Q: Which surface of the target does this binder cover?

A: The target is a zinc-finger protein from Saccharopolyspora. The binder, a nanobody, covers a patch of helices, short strands and loops, where tryptophans and aliphatic side chains lie among charged ones. Every structure and binding outcome here is computed rather than measured.

Q: The target sequence is: MVTSGHFWLPVAADGARARHAFRGRRWEGERVSEAVCGQTLPLAQPSEMDWITFKTCDECWRLLLVEAGISPEAVNAYVSEGG

The starting nanobody is: QVQLQESGGGLVQPGGSLRLSCAASGFILSSHMMFWVRQAPEKGLEWVSTIGGIGGRIYYKDSVKGRFTVSRDNAKNTLYLQMNSLKPEDAAQYYCAKDFGSSEDSENEIEAFWYRGQGTQVTVSS

Numbering runs sequentially along each chain, without an antibody scheme. Binder Gly53 in CDR2 grazes target His6, and Ser102 in CDR3 grazes target Asp58. Is the Gly53→Thr, Ser102→Arg variant a tighter or looser binder than the start?

A: Looser, by prediction, so the start remains the working design, the one each variant is built on. No reliable pose emerges. Either larger side chain might crowd the interface.

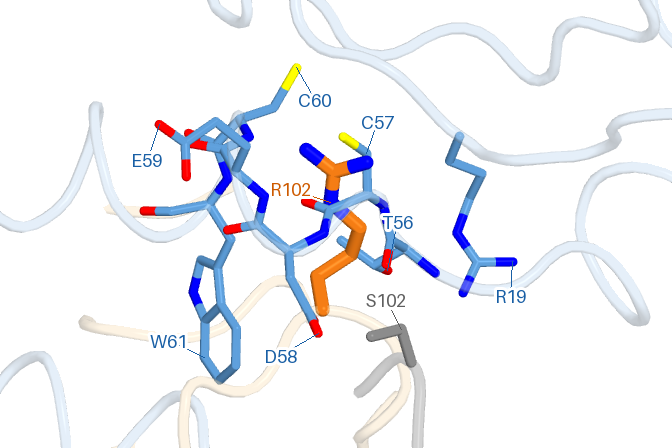
Ser102→Arg is overlaid on the earlier pose near target Asp58, with the old side chain gray, the new one orange and target residues blue. Each close-up shows one of several predicted models, with close polar atoms joined by dashes; the discussion ignores those that don't recur across predictions.

Q: Binder Asp99 in CDR3 forms a salt bridge with target Arg19 and a hydrogen bond to target Thr56. Assume Asp99→Glu is introduced. Is binding predicted to drop?

A: Yes, it is predicted to drop, and the pose is uncertain. Glutamate keeps the charge but adds a methylene, which may carry the carboxylate past its partners.

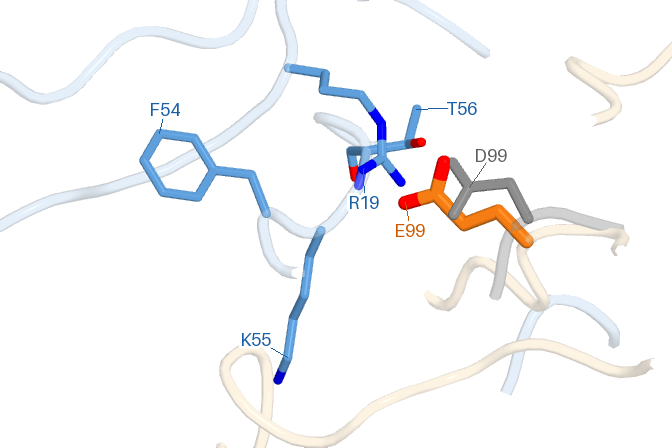
Asp99→Glu is overlaid on the earlier pose beside target Arg19 and Thr56.

Q: Binder Phe35 in CDR1 rests against target Arg19. In CDR2, Arg57 touches target Arg25 and hydrogen-bonds to the backbone of target Gly24. After Phe35→Asn and Arg57→Leu, does binding go down?

A: Yes, predicted binding goes down. Without a dependable pose, the effect of losing the ring cannot be separated from that of losing arginine's hydrogen bond donors.

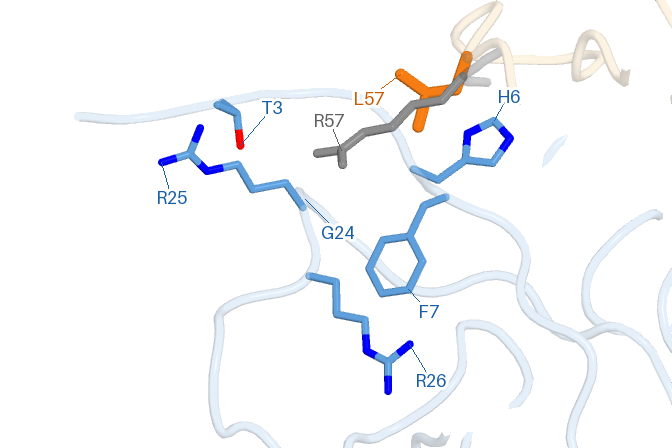
Arg57→Leu is overlaid on the earlier pose near target Gly24 and Arg25.

Q: The backbone of binder Ser103 in CDR3 hydrogen-bonds to target Lys55. Does Ser103→Arg bind more tightly or more loosely?

A: More loosely, as modelled, with no settled placement. A positive charge near that lysine could be unfavorable, though this is conjecture.

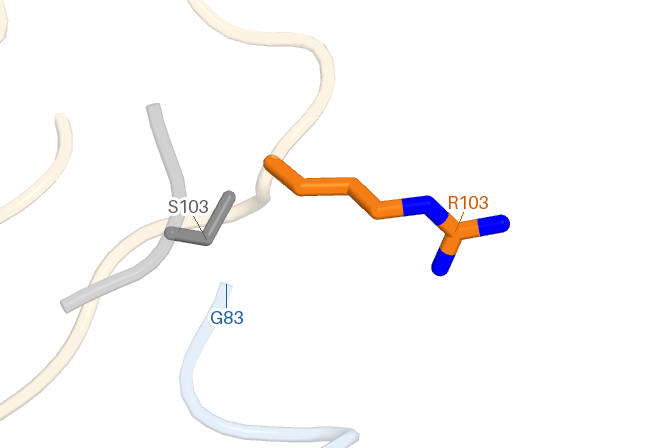
Ser103→Arg is overlaid on the earlier pose near target Gly83.

Q: Binder Asp99 pairs with target Arg19, while Glu104, also in CDR3, brushes target Lys55. Suppose Asp99→His and Glu104→Ser come together. Is binding expected to fall?

A: Yes, it is expected to fall, and the new contacts are unclear. Both mutations remove negative charge near positive target residues, a plausible cost.

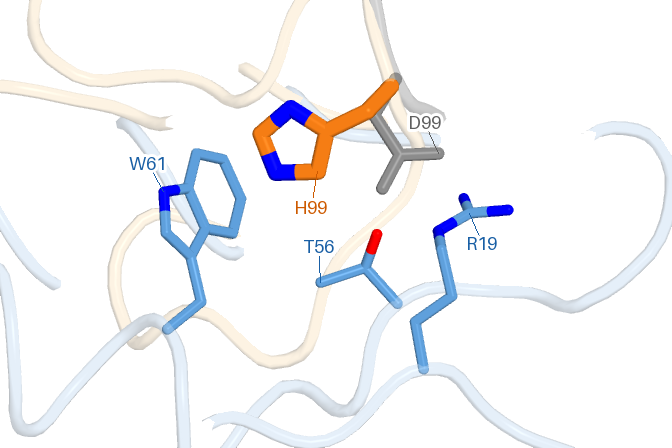
Asp99→His is overlaid on the earlier pose among target Arg19, Thr56 and Trp61.

Q: Binder Gly52 in CDR2 lightly touches target Trp8. After Gly52→Asn, does binding decline?

A: Yes, computed binding declines. No trustworthy pose shows why, but asparagine may be too large or too polar for the space beside the indole ring.

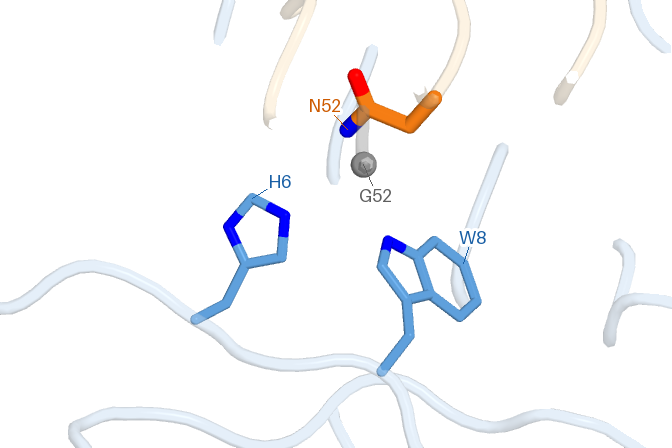
Gly52→Asn is shown with target His6 and Trp8.

Q: Binder Ser31 in CDR1 touches target Tyr78, and its backbone hydrogen-bonds to target Trp61. Phe113 in CDR3 lies against target Thr53 and Lys55. Is Ser31→Asp with Phe113→Pro tighter or looser?

A: Looser, in a prediction that leaves the pose unresolved. Aspartate may put charge against a nonpolar surface, or proline may distort CDR3.

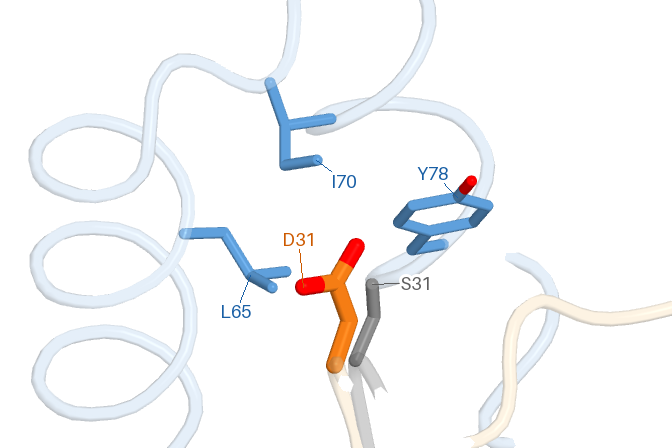
Ser31→Asp is overlaid on the earlier pose near target Leu65, Ile70 and Tyr78.

Q: Like Ser31, neighboring binder His32 contacts target Trp61 and Tyr78. Assume Ser31→Leu and His32→Asn. Is binding predicted to drop?

A: No, it is predicted to rise, and this becomes the working design. Leu31 keeps the backbone bond and nestles against target Leu65, Ile70 and Tyr78, while Asn32 touches only target Trp61. Binder Gly53 gains a backbone hydrogen bond to target His6, Ile54 reaches target Leu64, and Arg57 leaves target Arg25. Leucine covering a hydrophobic patch is a likely explanation, though neither mutation is isolated.

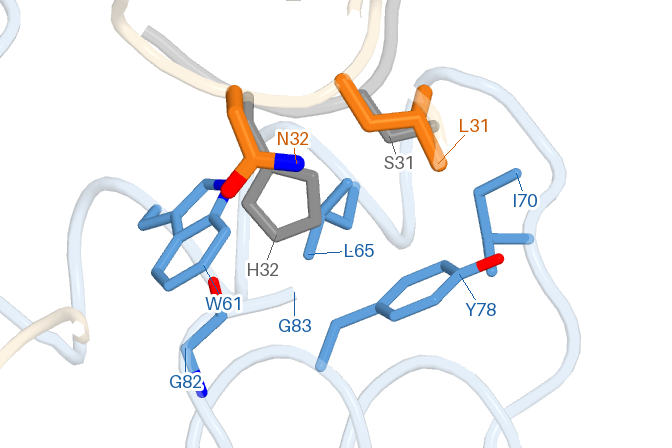
Ser31→Leu and His32→Asn are shown with target Trp61, Leu65, Ile70 and Tyr78.

Q: Binder Leu31 now covers that patch, and Ser102 hydrogen-bonds to target Asp58. After Leu31→Ser and Ser102→Gly, does binding go down?

A: Yes, predicted binding falls sharply, with no convincing pose. Serine probably cannot replace leucine's nonpolar packing, although the glycine could contribute too.

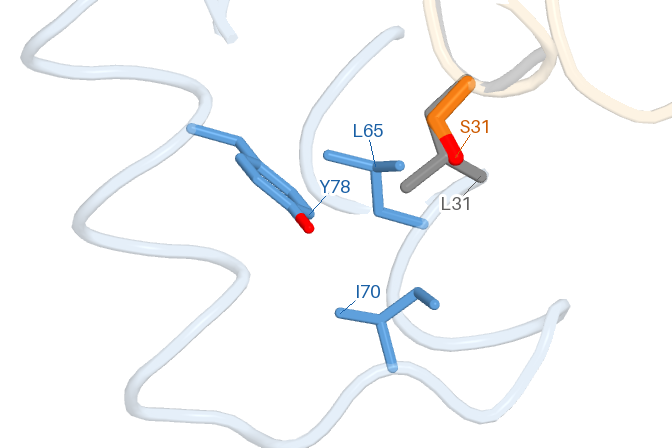
Leu31→Ser is overlaid on the earlier pose near target Leu65, Ile70 and Tyr78.

Q: Binder Ile54 in CDR2 sits against target Leu64 and Leu65. Is Ile54→Arg tighter or looser when paired with Ser102→Gly, at the contact with target Asp58?

A: Far looser, by prediction, and the binder's placement is unreliable. A charged group seems ill suited to two leucines, but this pair alone cannot assign blame.

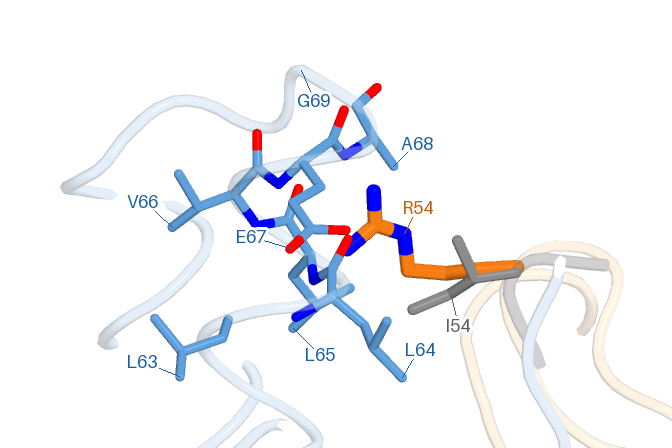
Ile54→Arg is overlaid on the earlier pose beside target Leu64, Leu65 and Ala68.

Q: Binder Leu31 touches target Leu65, Ile70 and Tyr78, and Asn32 touches target Trp61. Given Leu31→Ile and Asn32→His, is binding expected to weaken?

A: No, it is expected to strengthen, and both enter the working design. Ile31 keeps the backbone bond and its contacts with target Leu65 and Tyr78, but not Ile70. His32 touches target Trp61 and Gly83. Binder Tyr59 gains packing against target Trp8, while Gly53 loses its bond to target His6. Isoleucine's branching may fit better, but these mixed changes do not clearly explain the gain.

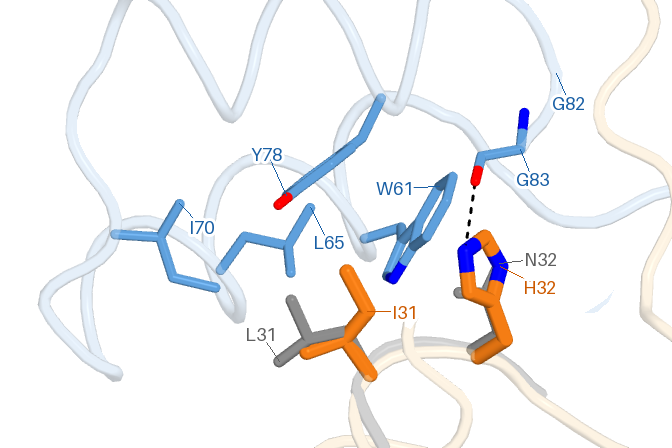
Leu31→Ile and Asn32→His are shown with target Trp61, Leu65, Tyr78 and Gly83.

Q: Binder Phe35 contacts target Arg19 and Ile52. Tyr59 in CDR2 lies against target Trp8 and Trp51, hydrogen-bonding to the former's backbone. After Phe35→Met and Tyr59→Ser, does binding go down?

A: No, predicted binding stays about level, and the working design is unchanged. Met35 retains target Ile52 and Ser59 retains target Trp51. Binder Asp62 loses a backbone bond to target Glu48, but also escapes its like charge. New contacts may offset the losses: binder Ile54 reaches target Ala68, and Arg57 gains packing and a backbone hydrogen bond with target His6.

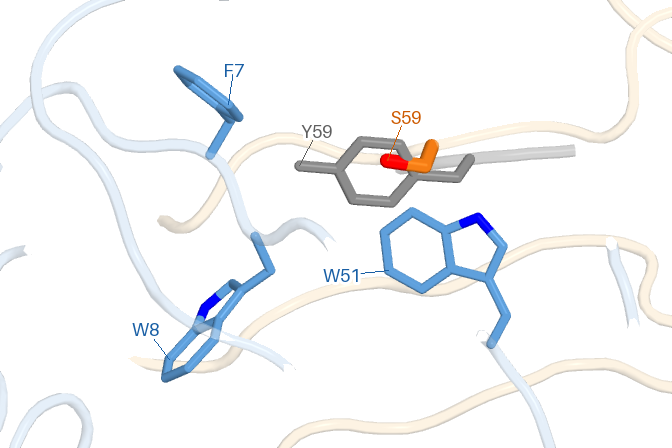
Tyr59→Ser is shown with target Phe7, Trp8 and Trp51.

Q: Binder Ile28 in CDR1 leans on target Tyr78, and Ile54 on target Leu64 and Leu65. Is Ile28→Thr with Ile54→Arg tighter or looser?

A: Much looser, as computed, without a credible pose. Both make hydrophobic contacts more polar, and suspicion falls on the recurring arginine.

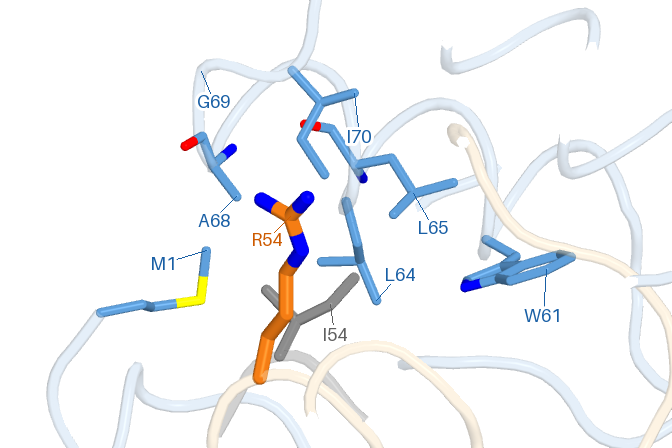
Ile54→Arg is overlaid on the earlier pose among target Trp61, Leu64, Leu65 and Ile70.

Q: Binder His32 touches target Trp61 and Gly83, while Ser102 only skims target Asp58. Assume His32→Asn and Ser102→Gly. Is binding predicted to drop?

A: No, it is predicted to stay roughly level, and neither is kept. Asn32 still meets target Trp61, and Gly102 makes no lasting contact. Unless their effects cancel, both matter little, which points to positions 31 and 54 in the earlier pairs.

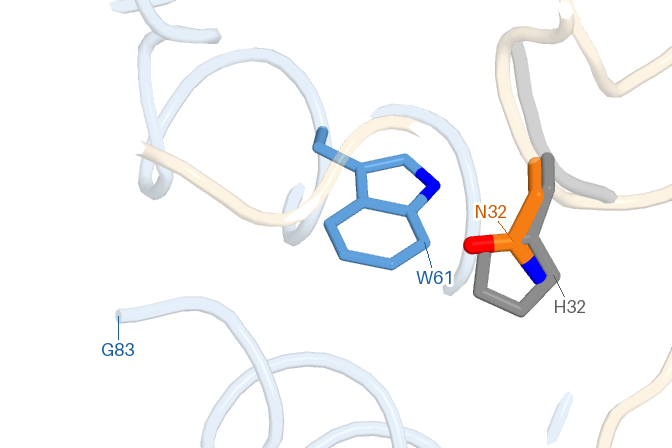
His32→Asn is shown with target Trp61 and Gly83.

Q: Binder Phe100 in CDR3 has no consistent target contact. After Phe100→Asp, does binding decrease?

A: No, modelled binding stays about the same, so Phe100 remains. Aspartate just brushes target Gly82, suggesting a peripheral position.

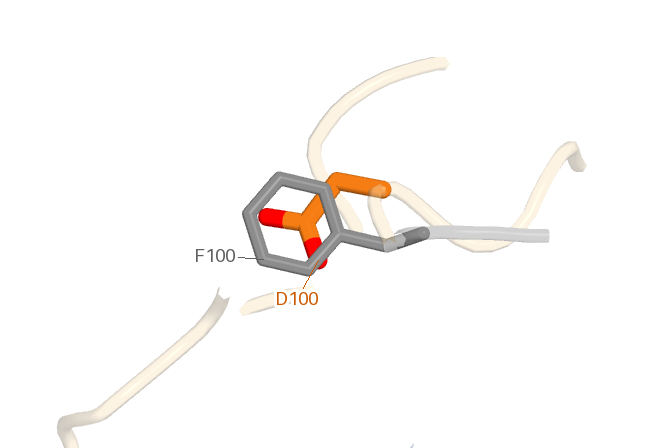
Phe100→Asp is shown with no target residue close enough to draw.

Q: Binder Ile54 still rests on target Leu64 and Leu65. Is Ile54→Arg alone tighter or looser?

A: Far looser, by prediction, so this mutation suffices for a large loss. Its contacts are uncertain, but arginine probably sacrifices compact packing and brings charge onto a nonpolar helix face.

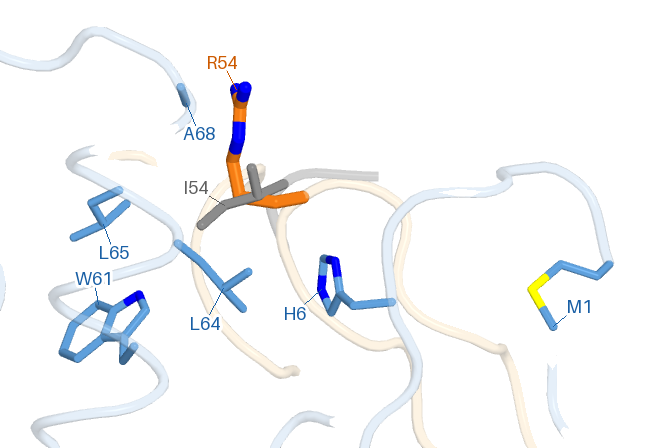
Ile54→Arg is shown with target His6, Leu64, Leu65 and Ala68.

Q: Binder Glu107 in CDR3 has no regular partner on the target. Supposing Glu107→Arg, is binding expected to fall?

A: No, it is expected to hold about level, and Glu107 stays. Arginine finds no steady partner either, presumably why the charge reversal is tolerated.

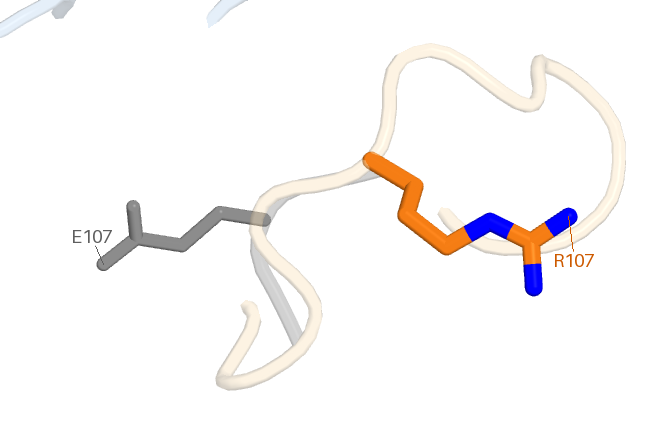
Glu107→Arg is shown with the old binder overlaid on the new pose and no target residue within drawing range.

Q: Binder Thr50 in CDR2 contacts target Trp51, and Ala112 in CDR3 grazes target Ile52. After Thr50→Leu and Ala112→Met, does binding go down?

A: Yes, predicted binding goes down steeply. Leu50 still meets target Trp51, Met112 contacts target Ile52 and Thr53, and binder Phe113 gains target Lys55. However, binder Phe35, Val37 and Tyr59 lose packing against target Arg19, Ile52 and Trp8 respectively, and binder Glu46 nears the like-charged target Glu48. Added bulk at either site may displace the surrounding interface.

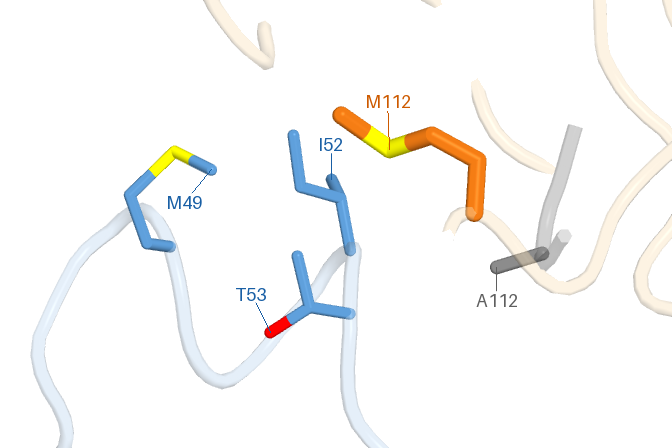
Ala112→Met is shown with target Met49, Ile52 and Thr53.

Q: Binder Gly52 makes only glancing contact with target Trp8. Is Gly52→Ala tighter or looser?

A: Tighter, by prediction, and it joins the working design. Alanine also just grazes target Trp8, but binder Ile54 gains a backbone hydrogen bond to target His6 and packing against target Ala68. A methyl group may steady CDR2 while fitting where asparagine does not.

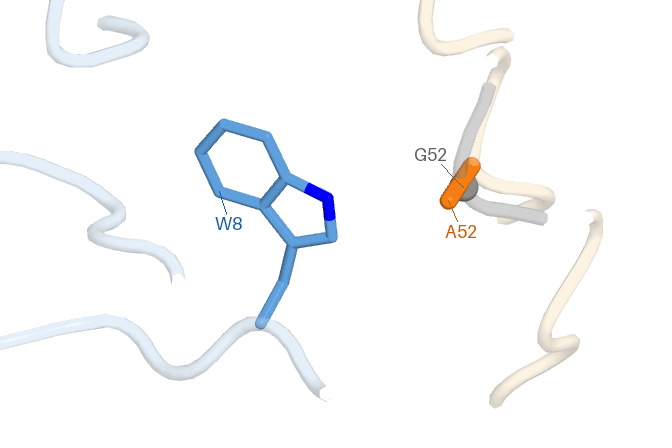
Gly52→Ala is shown beside target Trp8.

Q: Which design ranks best overall?

A: The one differing from the start by Ser31→Ile and Gly52→Ala. It is predicted to bind far better than the start, with a confidently modelled interface.

Its sequence is: QVQLQESGGGLVQPGGSLRLSCAASGFILSIHMMFWVRQAPEKGLEWVSTIAGIGGRIYYKDSVKGRFTVSRDNAKNTLYLQMNSLKPEDAAQYYCAKDFGSSEDSENEIEAFWYRGQGTQVTVSS

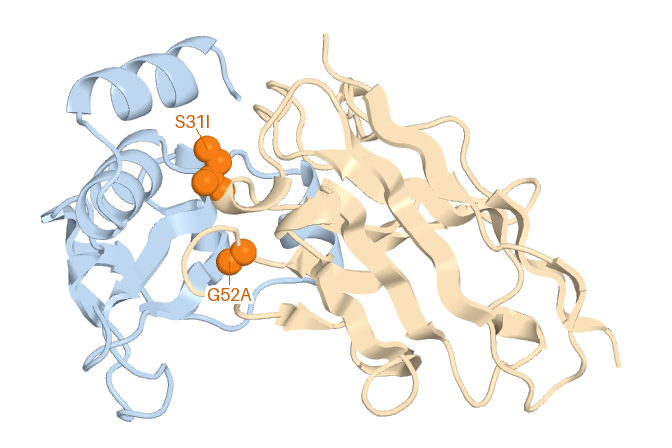
The whole complex shows the target in pale blue and the binder in pale orange, with Ser31→Ile and Gly52→Ala as orange spheres.

Q: What does this target want from a binder?

A: The predictions favor branched hydrophobic side chains at binder positions 31 and 54, with Ile31 against target Leu65 and Tyr78, and Ile54 against target Leu64, Leu65 and Ala68. They favor alanine at binder position 52, and aspartate at 99 to meet target Arg19 and Thr56. Binder Met33, Trp47 and Lys61 also line the interface, although no variant probes them.

They disfavor arginine at binder positions 54 and 103, asparagine at 52 and even glutamate at 99. Paired mutations also caution against small polar residues at 31 and against enlarging 50 and 112 together. Binder positions 32, 100, 102 and 107 look more forgiving, accepting asparagine, aspartate, glycine and arginine respectively with little predicted change.